Scientist: Which surface of the cell division protein ZapC, from Celerinatantimonas, does this 72-residue minibinder cover?

The target sequence: MLLHPNKNWHWLFDSKLQRMTLLLGEQMQFVSELEGRKMSSAASQAGEFTCEQTQDYLYLLEVLEGIDWPDPIKVQTALNALTMKYYHKPMMPQSWFFVQGSEMQPCQFGELIQLKTQKSLAWFMVVEAEPTSALCMYLDKELWLSDAKSMSQFDVIKVMRDRIIEPESVKQYARAV

The starting binder: MKIKIEEYKYYTQLMYLDEETGEWRTIIIFIKDPDDPNVYEVYVAGEDEDDVTKFKMSREEAEKLIELLKKL

This is the structural model for those sequences.
């Protein structure tokens, strides 16, 4: 079942979990993957689930509609993407983990893209798009960036847009999953 | 300590090698603004692992920064 925003949706940092959470009403909550130490100063203003956040959430659900995922996974993906967009602290681009292309690729919030390590091709959602870089959220279970560093599902990394794989690859992911 | 400069079509960065992890990490990166060729977007690493300062700099300001750094 896809969750729909309502007036009871309210952001709250949980100090015991050290995680940004979203209260959904009726004793339900979403616990995000955003750790307290990675939160921006904007998180101190977090509270009401805004109209802009509602618009973004519904847009992300539309993006995910074509993917054959369980509804709970789509909700978790969309809510983590929103959490990272609004409340993650600024990151240095860490593009060196990924193969570089010849051109800066266009991208936008919510877009499904691929980045390529030396060993694998990996799927991400763009959670924030800047003119030359993108904050990208990992969608699968585990990605090794190097011998010493890995990403888990919904971890974010910032990269220059010349690491984004050209659009033809994205069509394959949207159809195959 | 090992350091290097990497130059790309749209950006240039100064990096150091973190010998404990074996990872090259960015100290500062200058990124050409695609909408304004005379402006750079600059990221500077902070003291905390995840902290970064981001700001814009004109080409003229970058040239003056070079003059400043030569005085150090």
């Amino acid at each position: 079942m896809l969750l729909h925003p309502n007036k009871n949706w309210h952001w709250l940092f949980d100090s015991k979990l050290q995680r940004m959470t979203l209260l959904l009403g009726e004793q339900m909550q979403f616990v995000s993957e955003l750790e307290g130490r990675k939160m921006s100063s904007a998180a101190s203003q977090a509270g009401e689930f805004t109209c802009e956040q509602t618009q973004d959430y519904l847009y992300l659900l539309e993006v995910l509609e074509g993917i054959d995922w369980p509804d709970p996974i789509k909700v978790q993906t969309a809510l983590n993407a929103l959490t990272m967009k609004y409340y993650h602290k600024p990151m240095m681009p860490q593009s060196w983990f990924f193969v570089q292309g010849s051109e800066m690729q266009p991208c936008q919030f919510g877009e499904l893209i691929q980045l390529k390590t030396q060993k694998s091709l990996a799927w991400f959602m763009v959670v924030e798009a800047e003119p030359t870089s993108a904050l990208c959220m990992y969608l699968d279970k585990e990605l090794w960036l190097s011998d010493a560093k890995s990403m888990s599902q919904f971890d974010v990394i910032k990269v220059m847009r010349d690491r984004i794989i050209e659009p033809e690859s994205v069509k394959q992911y949207a159809r195959a999953v | 300590m090992k350091i290097k400069i990497e130059e790309y079509k749209y950006y240039t960065q100064l990096m150091y090698l973190d010998e404990e992890t074996g990872e090259w990490r960015t100290i500062i990166i200058f990124i050409k603004d695609p909408d304004d060729p005379n402006v750079y977007e600059v990221y500077v690493a902070g003291e905390d692992e995840d902290d970064v300062t981001k700001f814009k700099m004109s080409r003229e300001e970058a040239e003056k920064l070079i003059e400043l750094l030569k005085k150090l």

Colleague: Its strands and loops lie across ZapC's P90 to F97 stretch and the neighbouring M104 and M160, with charged residues nearby. Every structure and every shift in binding here is computed, with no measurement to confirm it.

Scientist: What does T26A, in the binder's third strand, do?

Colleague: It ranks better and becomes the parent, the design to beat. Alanine keeps threonine's contact with ZapC's W96 but gives up M92. Binder I29 now reaches ZapC's M92 and P93, and binder Y8 hydrogen-bonds to its R163, perhaps through a small resettling.

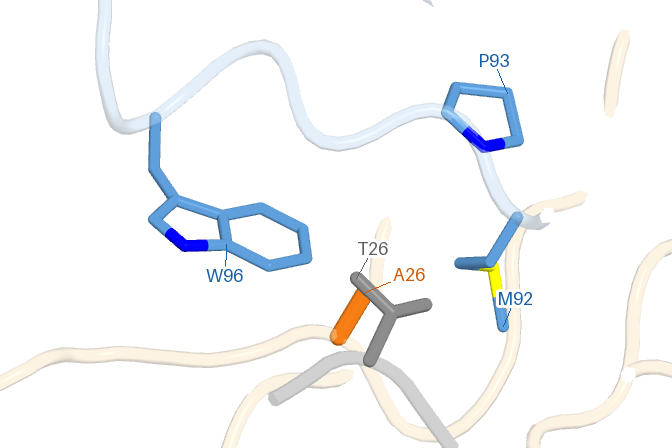
T26A near ZapC's M92, P93 and W96, with the old side chain gray, the new one orange and target residues blue. In every panel, a dashed line is a polar contact in that particular model; the text counts only contacts that most of the models share.

Scientist: And E23M with I29Y, on the same strand?

Colleague: Predicted binding is stronger, so both carry forward. Methionine loses glutamate's hydrogen bond to ZapC's S146 but lies against W96 as well as F97. Tyrosine keeps isoleucine's contacts, adds ZapC's M160 and hydrogen-bonds to the P93 backbone. Both plausibly suit this nonpolar patch, though their contributions can't be separated.

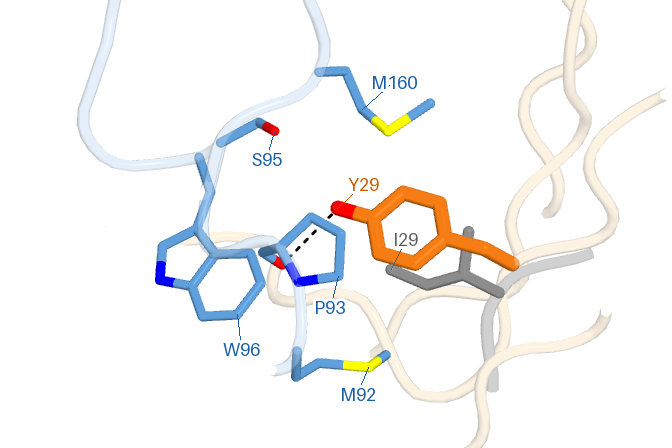
I29Y among ZapC's M92, P93, S95, W96 and M160.

Scientist: How does A26M with I27V fare?

Colleague: It ranks far worse, and the parent stays. A26 rested against ZapC's W96 and I27 grazed M92, but the variant has no reliable placement on the target. Methionine may be too bulky there, though the valine could also matter.

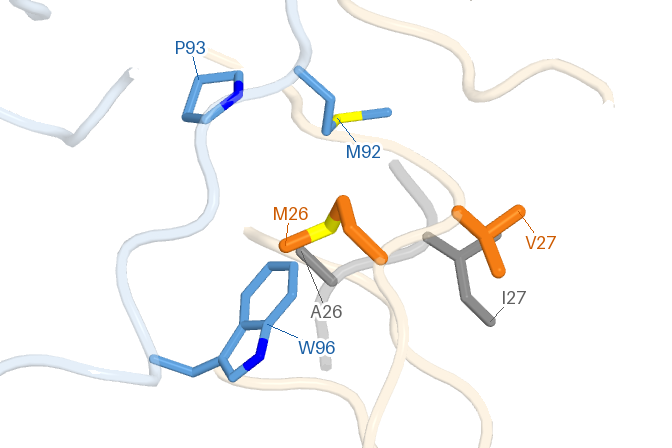
A26M and I27V beside ZapC's M92, P93 and W96.

Scientist: What about W24F?

Colleague: That comes out behind in the prediction and is dropped. Either ring only brushes ZapC's W96, so local contacts don't explain it. Farther away, binder Y8 and Y11 lose hydrogen bonds to ZapC's Q100, hinting at an indirect effect.

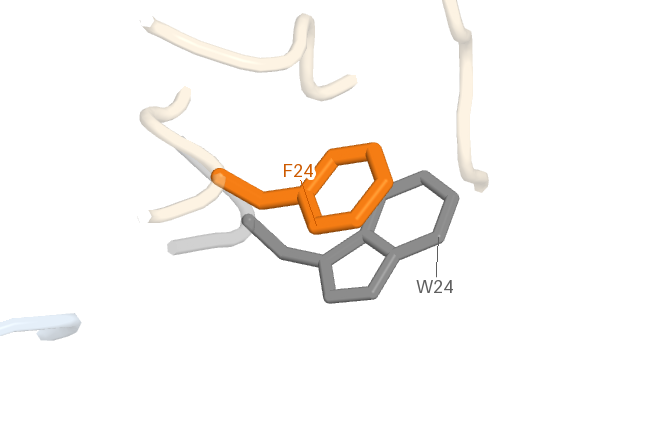
W24F, with no target residue close enough to draw.

Scientist: Suppose A26T is paired with V44I, in the fourth strand.

Colleague: The ranking is about level, so the parent remains. Threonine regains ZapC's M92, while binder M23 loses W96, possibly an even trade. Position 44 hardly reaches ZapC's M92 with either side chain.

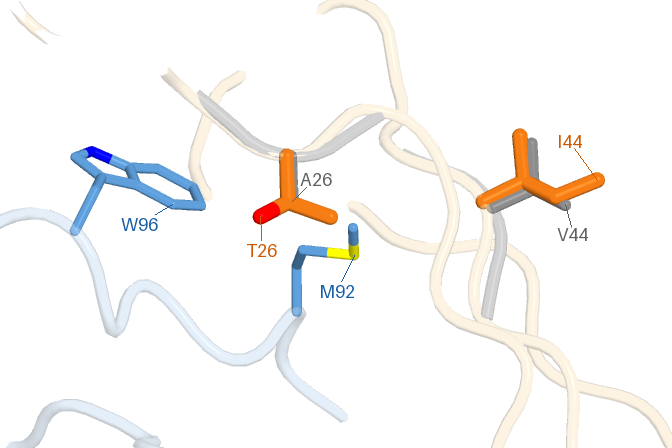
A26T and V44I near ZapC's M92 and W96.

Scientist: What happens with Y10E, in a binder loop?

Colleague: It comes out ahead in the prediction and is the new parent. Glutamate lies against ZapC's M104 just as tyrosine did, with no new salt bridge. The ring seems dispensable, but the contacts leave the gain unexplained.

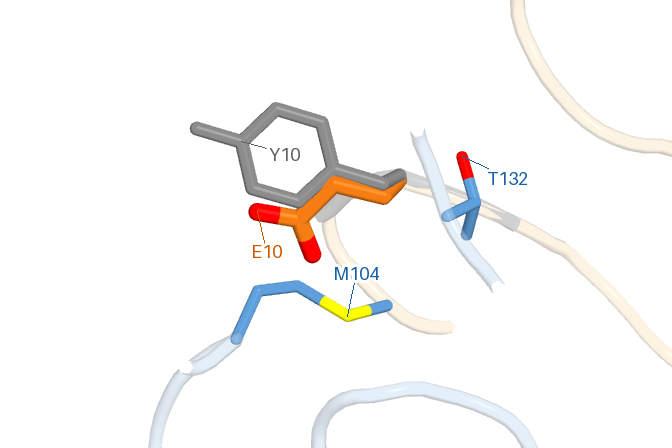
Y10E beside ZapC's M104 and T132.

Scientist: And the charge reversal E49K, in another loop?

Colleague: Predicted binding is weaker, so glutamate stays. It forms a salt bridge with ZapC's K149, whereas lysine merely skims M92. Losing that pairing of opposite charges is the likely cost.

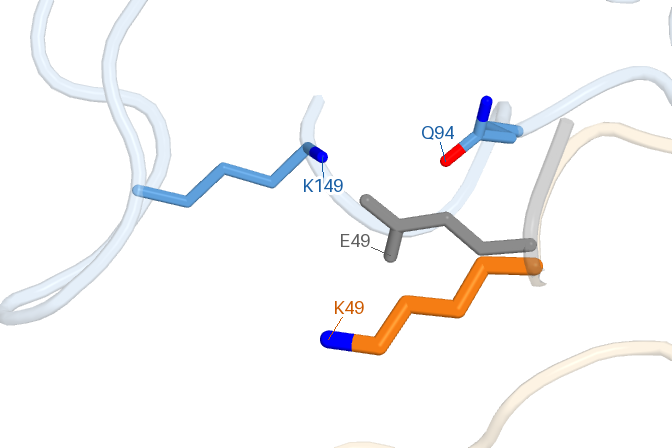
E49K with ZapC's Q94 and K149.

Scientist: Where does Y11F with A45E land, in the second and fourth strands?

Colleague: Far behind the parent in the prediction, so neither is kept. Y11 hydrogen-bonds to ZapC's Q100, D162 and R163. Phenylalanine, lacking the hydroxyl, still touches M104 and M160 but loses all those bonds. Glutamate also puts a charge against ZapC's nonpolar M92, where alanine sat. Either could hurt.

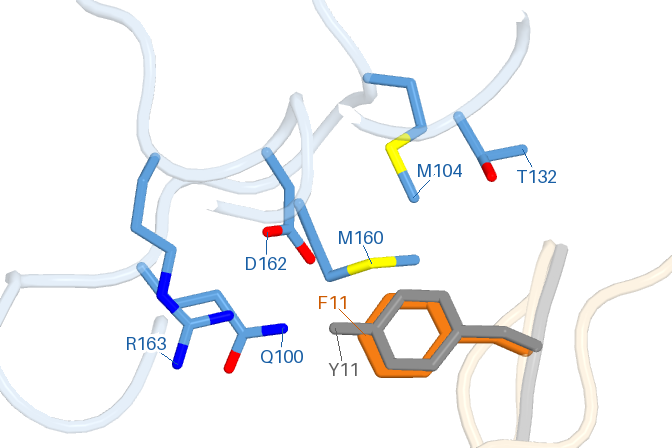
Y11F amid ZapC's Q100, M104, M160, D162 and R163.

Scientist: How about R25K with I31M, both in the third strand?

Colleague: Predicted binding is essentially unchanged, and the parent stands. Lysine leans on ZapC's W96 as arginine did, and methionine covers T132 and M160 as isoleucine did. Similar chemistry apparently does the same jobs.

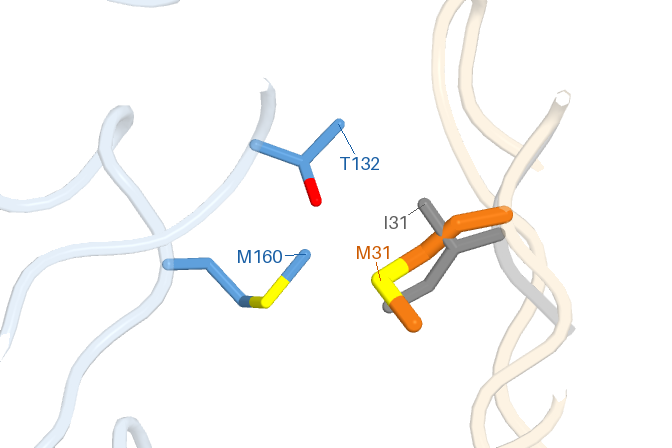
I31M against ZapC's T132 and M160.

Scientist: What does R25T give?

Colleague: A variant that ranks worse and is set aside. Threonine still meets ZapC's W96, but a short, branched side chain probably covers the ring less well than arginine's long one.

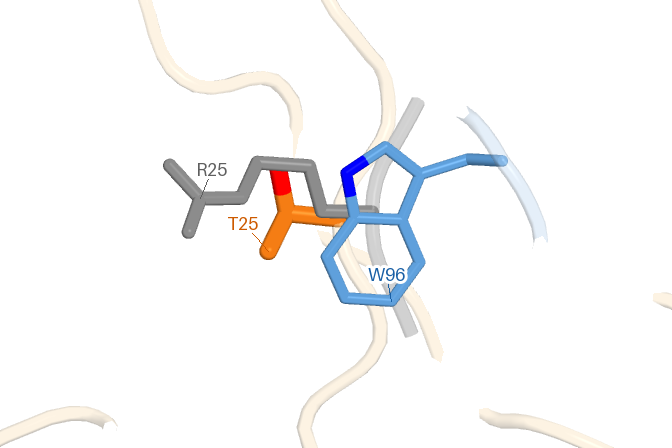
R25T next to ZapC's W96.

Scientist: And R25G?

Colleague: Predicted binding is far weaker, so arginine remains. Glycine scarcely reaches ZapC's W96, and binder M23 loses that ring too. Glycine may also loosen the strand. The series suggests that W96 favors a long, positively charged neighbour, as aromatic rings often do.

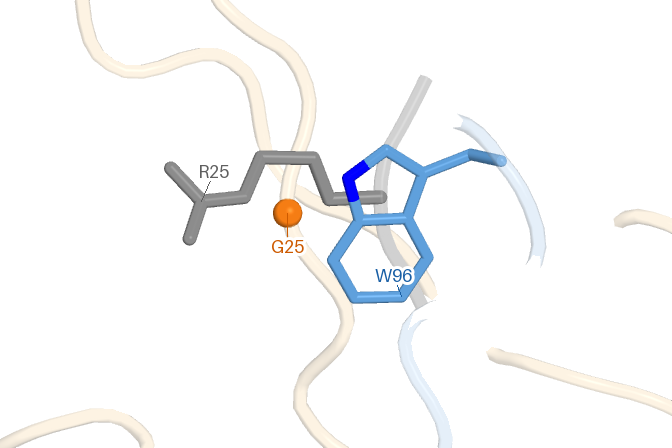
R25G next to ZapC's W96.

Scientist: What comes of Y29K with Y43H, on neighbouring strands?

Colleague: It ranks far worse and is discarded. In the parent, both tyrosines press against ZapC's P93, with Y29 hydrogen-bonding to that residue's backbone and Y43 to ZapC's E130. The variant has no dependable docked arrangement, so the lost rings and hydroxyls are only suspects, and neither substitution can be singled out.

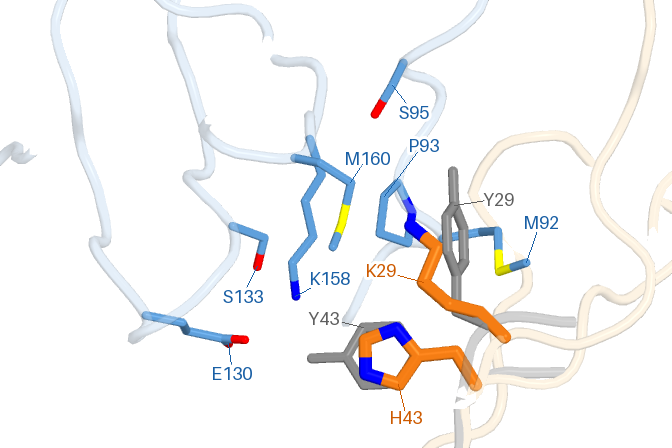
Y29K and Y43H laid onto the parent's pose, near ZapC's M92, P93, E130, K158 and M160.

Scientist: Take I31V with V52A, the latter in the fifth strand.

Colleague: The pair comes out behind in the prediction, leaving the parent in place. Valine at 31 keeps ZapC's T132 but loses M160, and alanine at 52 keeps M91 and M92 but loses P90. Reduced nonpolar coverage at one or both sites is a plausible cause.

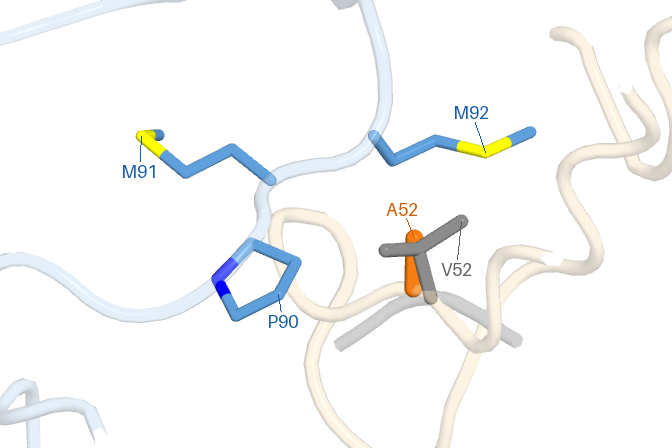
V52A beside ZapC's P90, M91 and M92.

Scientist: What about E10Q with Y11F?

Colleague: Predicted binding is far weaker, and neither is adopted. E10 touched ZapC's M104 and Y11 made its hydrogen bonds, but this variant can't be placed with confidence. Both variants containing Y11F fall steeply, which points to the hydroxyl, although each carries a second substitution.

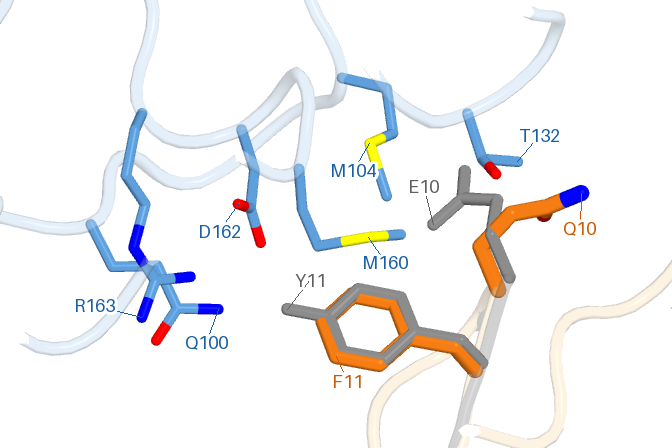
Y11F and E10Q near ZapC's Q100, M104, D162 and R163.

Scientist: And A26T by itself?

Colleague: It roughly ties with the parent, which keeps alanine. Again threonine adds ZapC's M92 while binder M23 loses W96. Alanine's earlier advantage therefore seems to depend on the surrounding sequence.

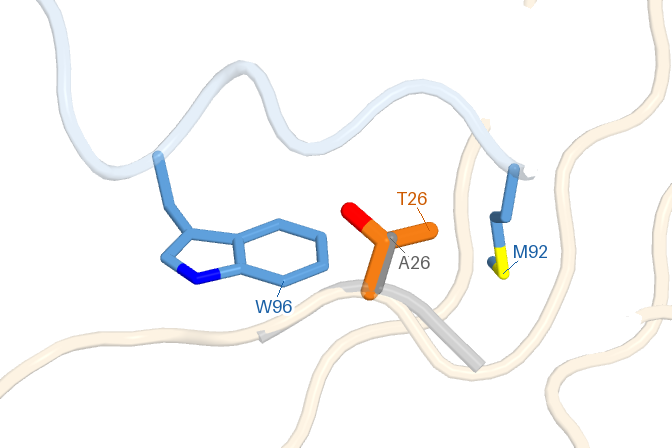
A26T by ZapC's M92 and W96.

Scientist: What does the loop substitution Y8F do?

Colleague: The ranking hardly moves, and tyrosine is retained. Phenylalanine still rests on ZapC's Q100 but can't hydrogen-bond to it, so that bond appears to contribute little.

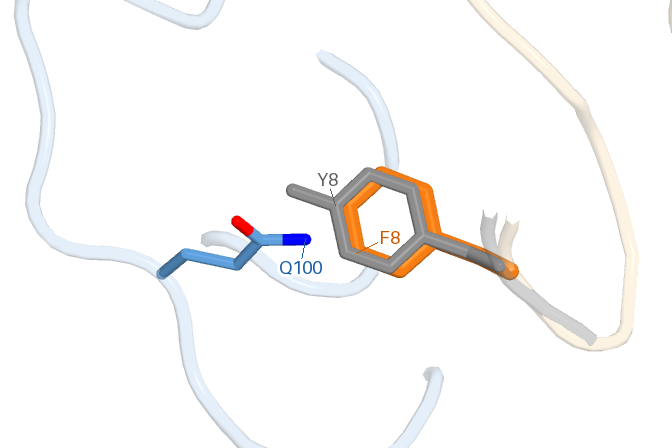
Y8F against ZapC's Q100.

Scientist: How does Q13E with K54I do, in the second and fifth strands?

Colleague: It ranks better, and both are kept. Position 13 has no lasting target contact either way. K54 sat near ZapC's like-charged K158, while isoleucine just brushes P90. Binder D48 also gains a salt bridge to ZapC's R37. Relieved repulsion may help, but neither substitution appears alone.

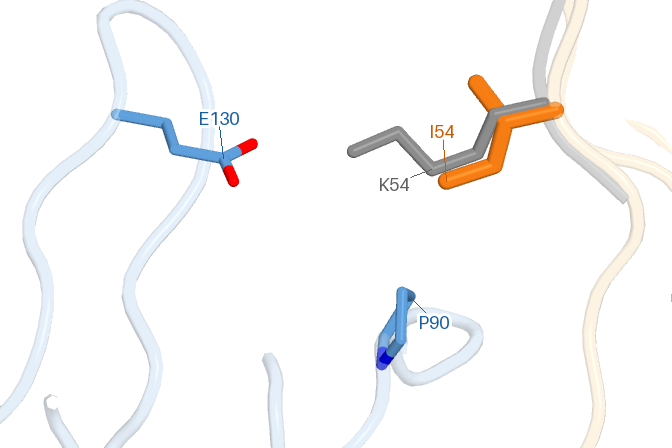
K54I near ZapC's P90 and E130.

Scientist: Which design is best overall?

Colleague: That one, combining Y10E, Q13E, E23M, T26A, I29Y and K54I. It ranks far better than the start, with a confidently predicted interface.

Its sequence: MKIKIEEYKEYTELMYLDEETGMWRAIIYFIKDPDDPNVYEVYVAGEDEDDVTIFKMSREEAEKLIELLKKL

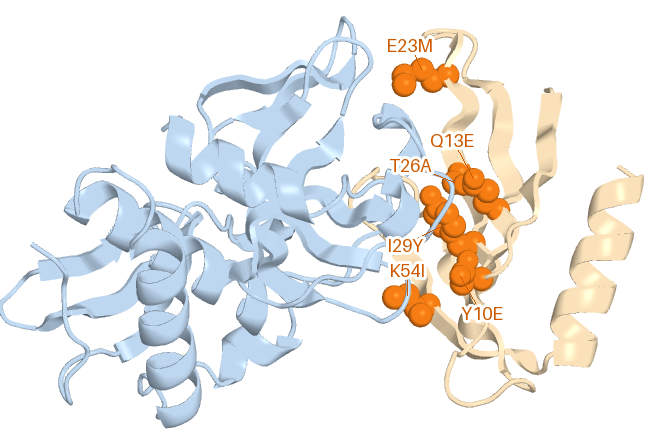
The whole final complex, with ZapC pale blue, the binder pale orange and side chains that differ from the start as orange spheres.

Scientist: So what does ZapC want from a binder?

Colleague: The predictions favor a well-covered nonpolar patch. Around ZapC's W96 and F97, that means methionine at binder position 23, arginine or lysine at 25, and alanine or threonine at 26. Across ZapC's P90 to P93 and M160, it means tyrosines at binder positions 29 and 43, isoleucine or methionine at 31, and valine at 52. Binder Y11 supplies hydrogen bonds to ZapC's Q100, D162 and R163, and the acidic binder loop from D48 to D51 pairs with ZapC's R37, K149, K38 and K89. Glutamate at binder position 10 and tryptophan at 24 are also preferred, for less evident reasons.

The predictions argue against shortening binder residue 25 or putting lysine at 49. Less certainly, since these come from paired substitutions, they disfavor bulk at 26, charge at 45, lysine at 54, smaller side chains at 31 and 52, and replacing the tyrosines at 11, 29 and 43.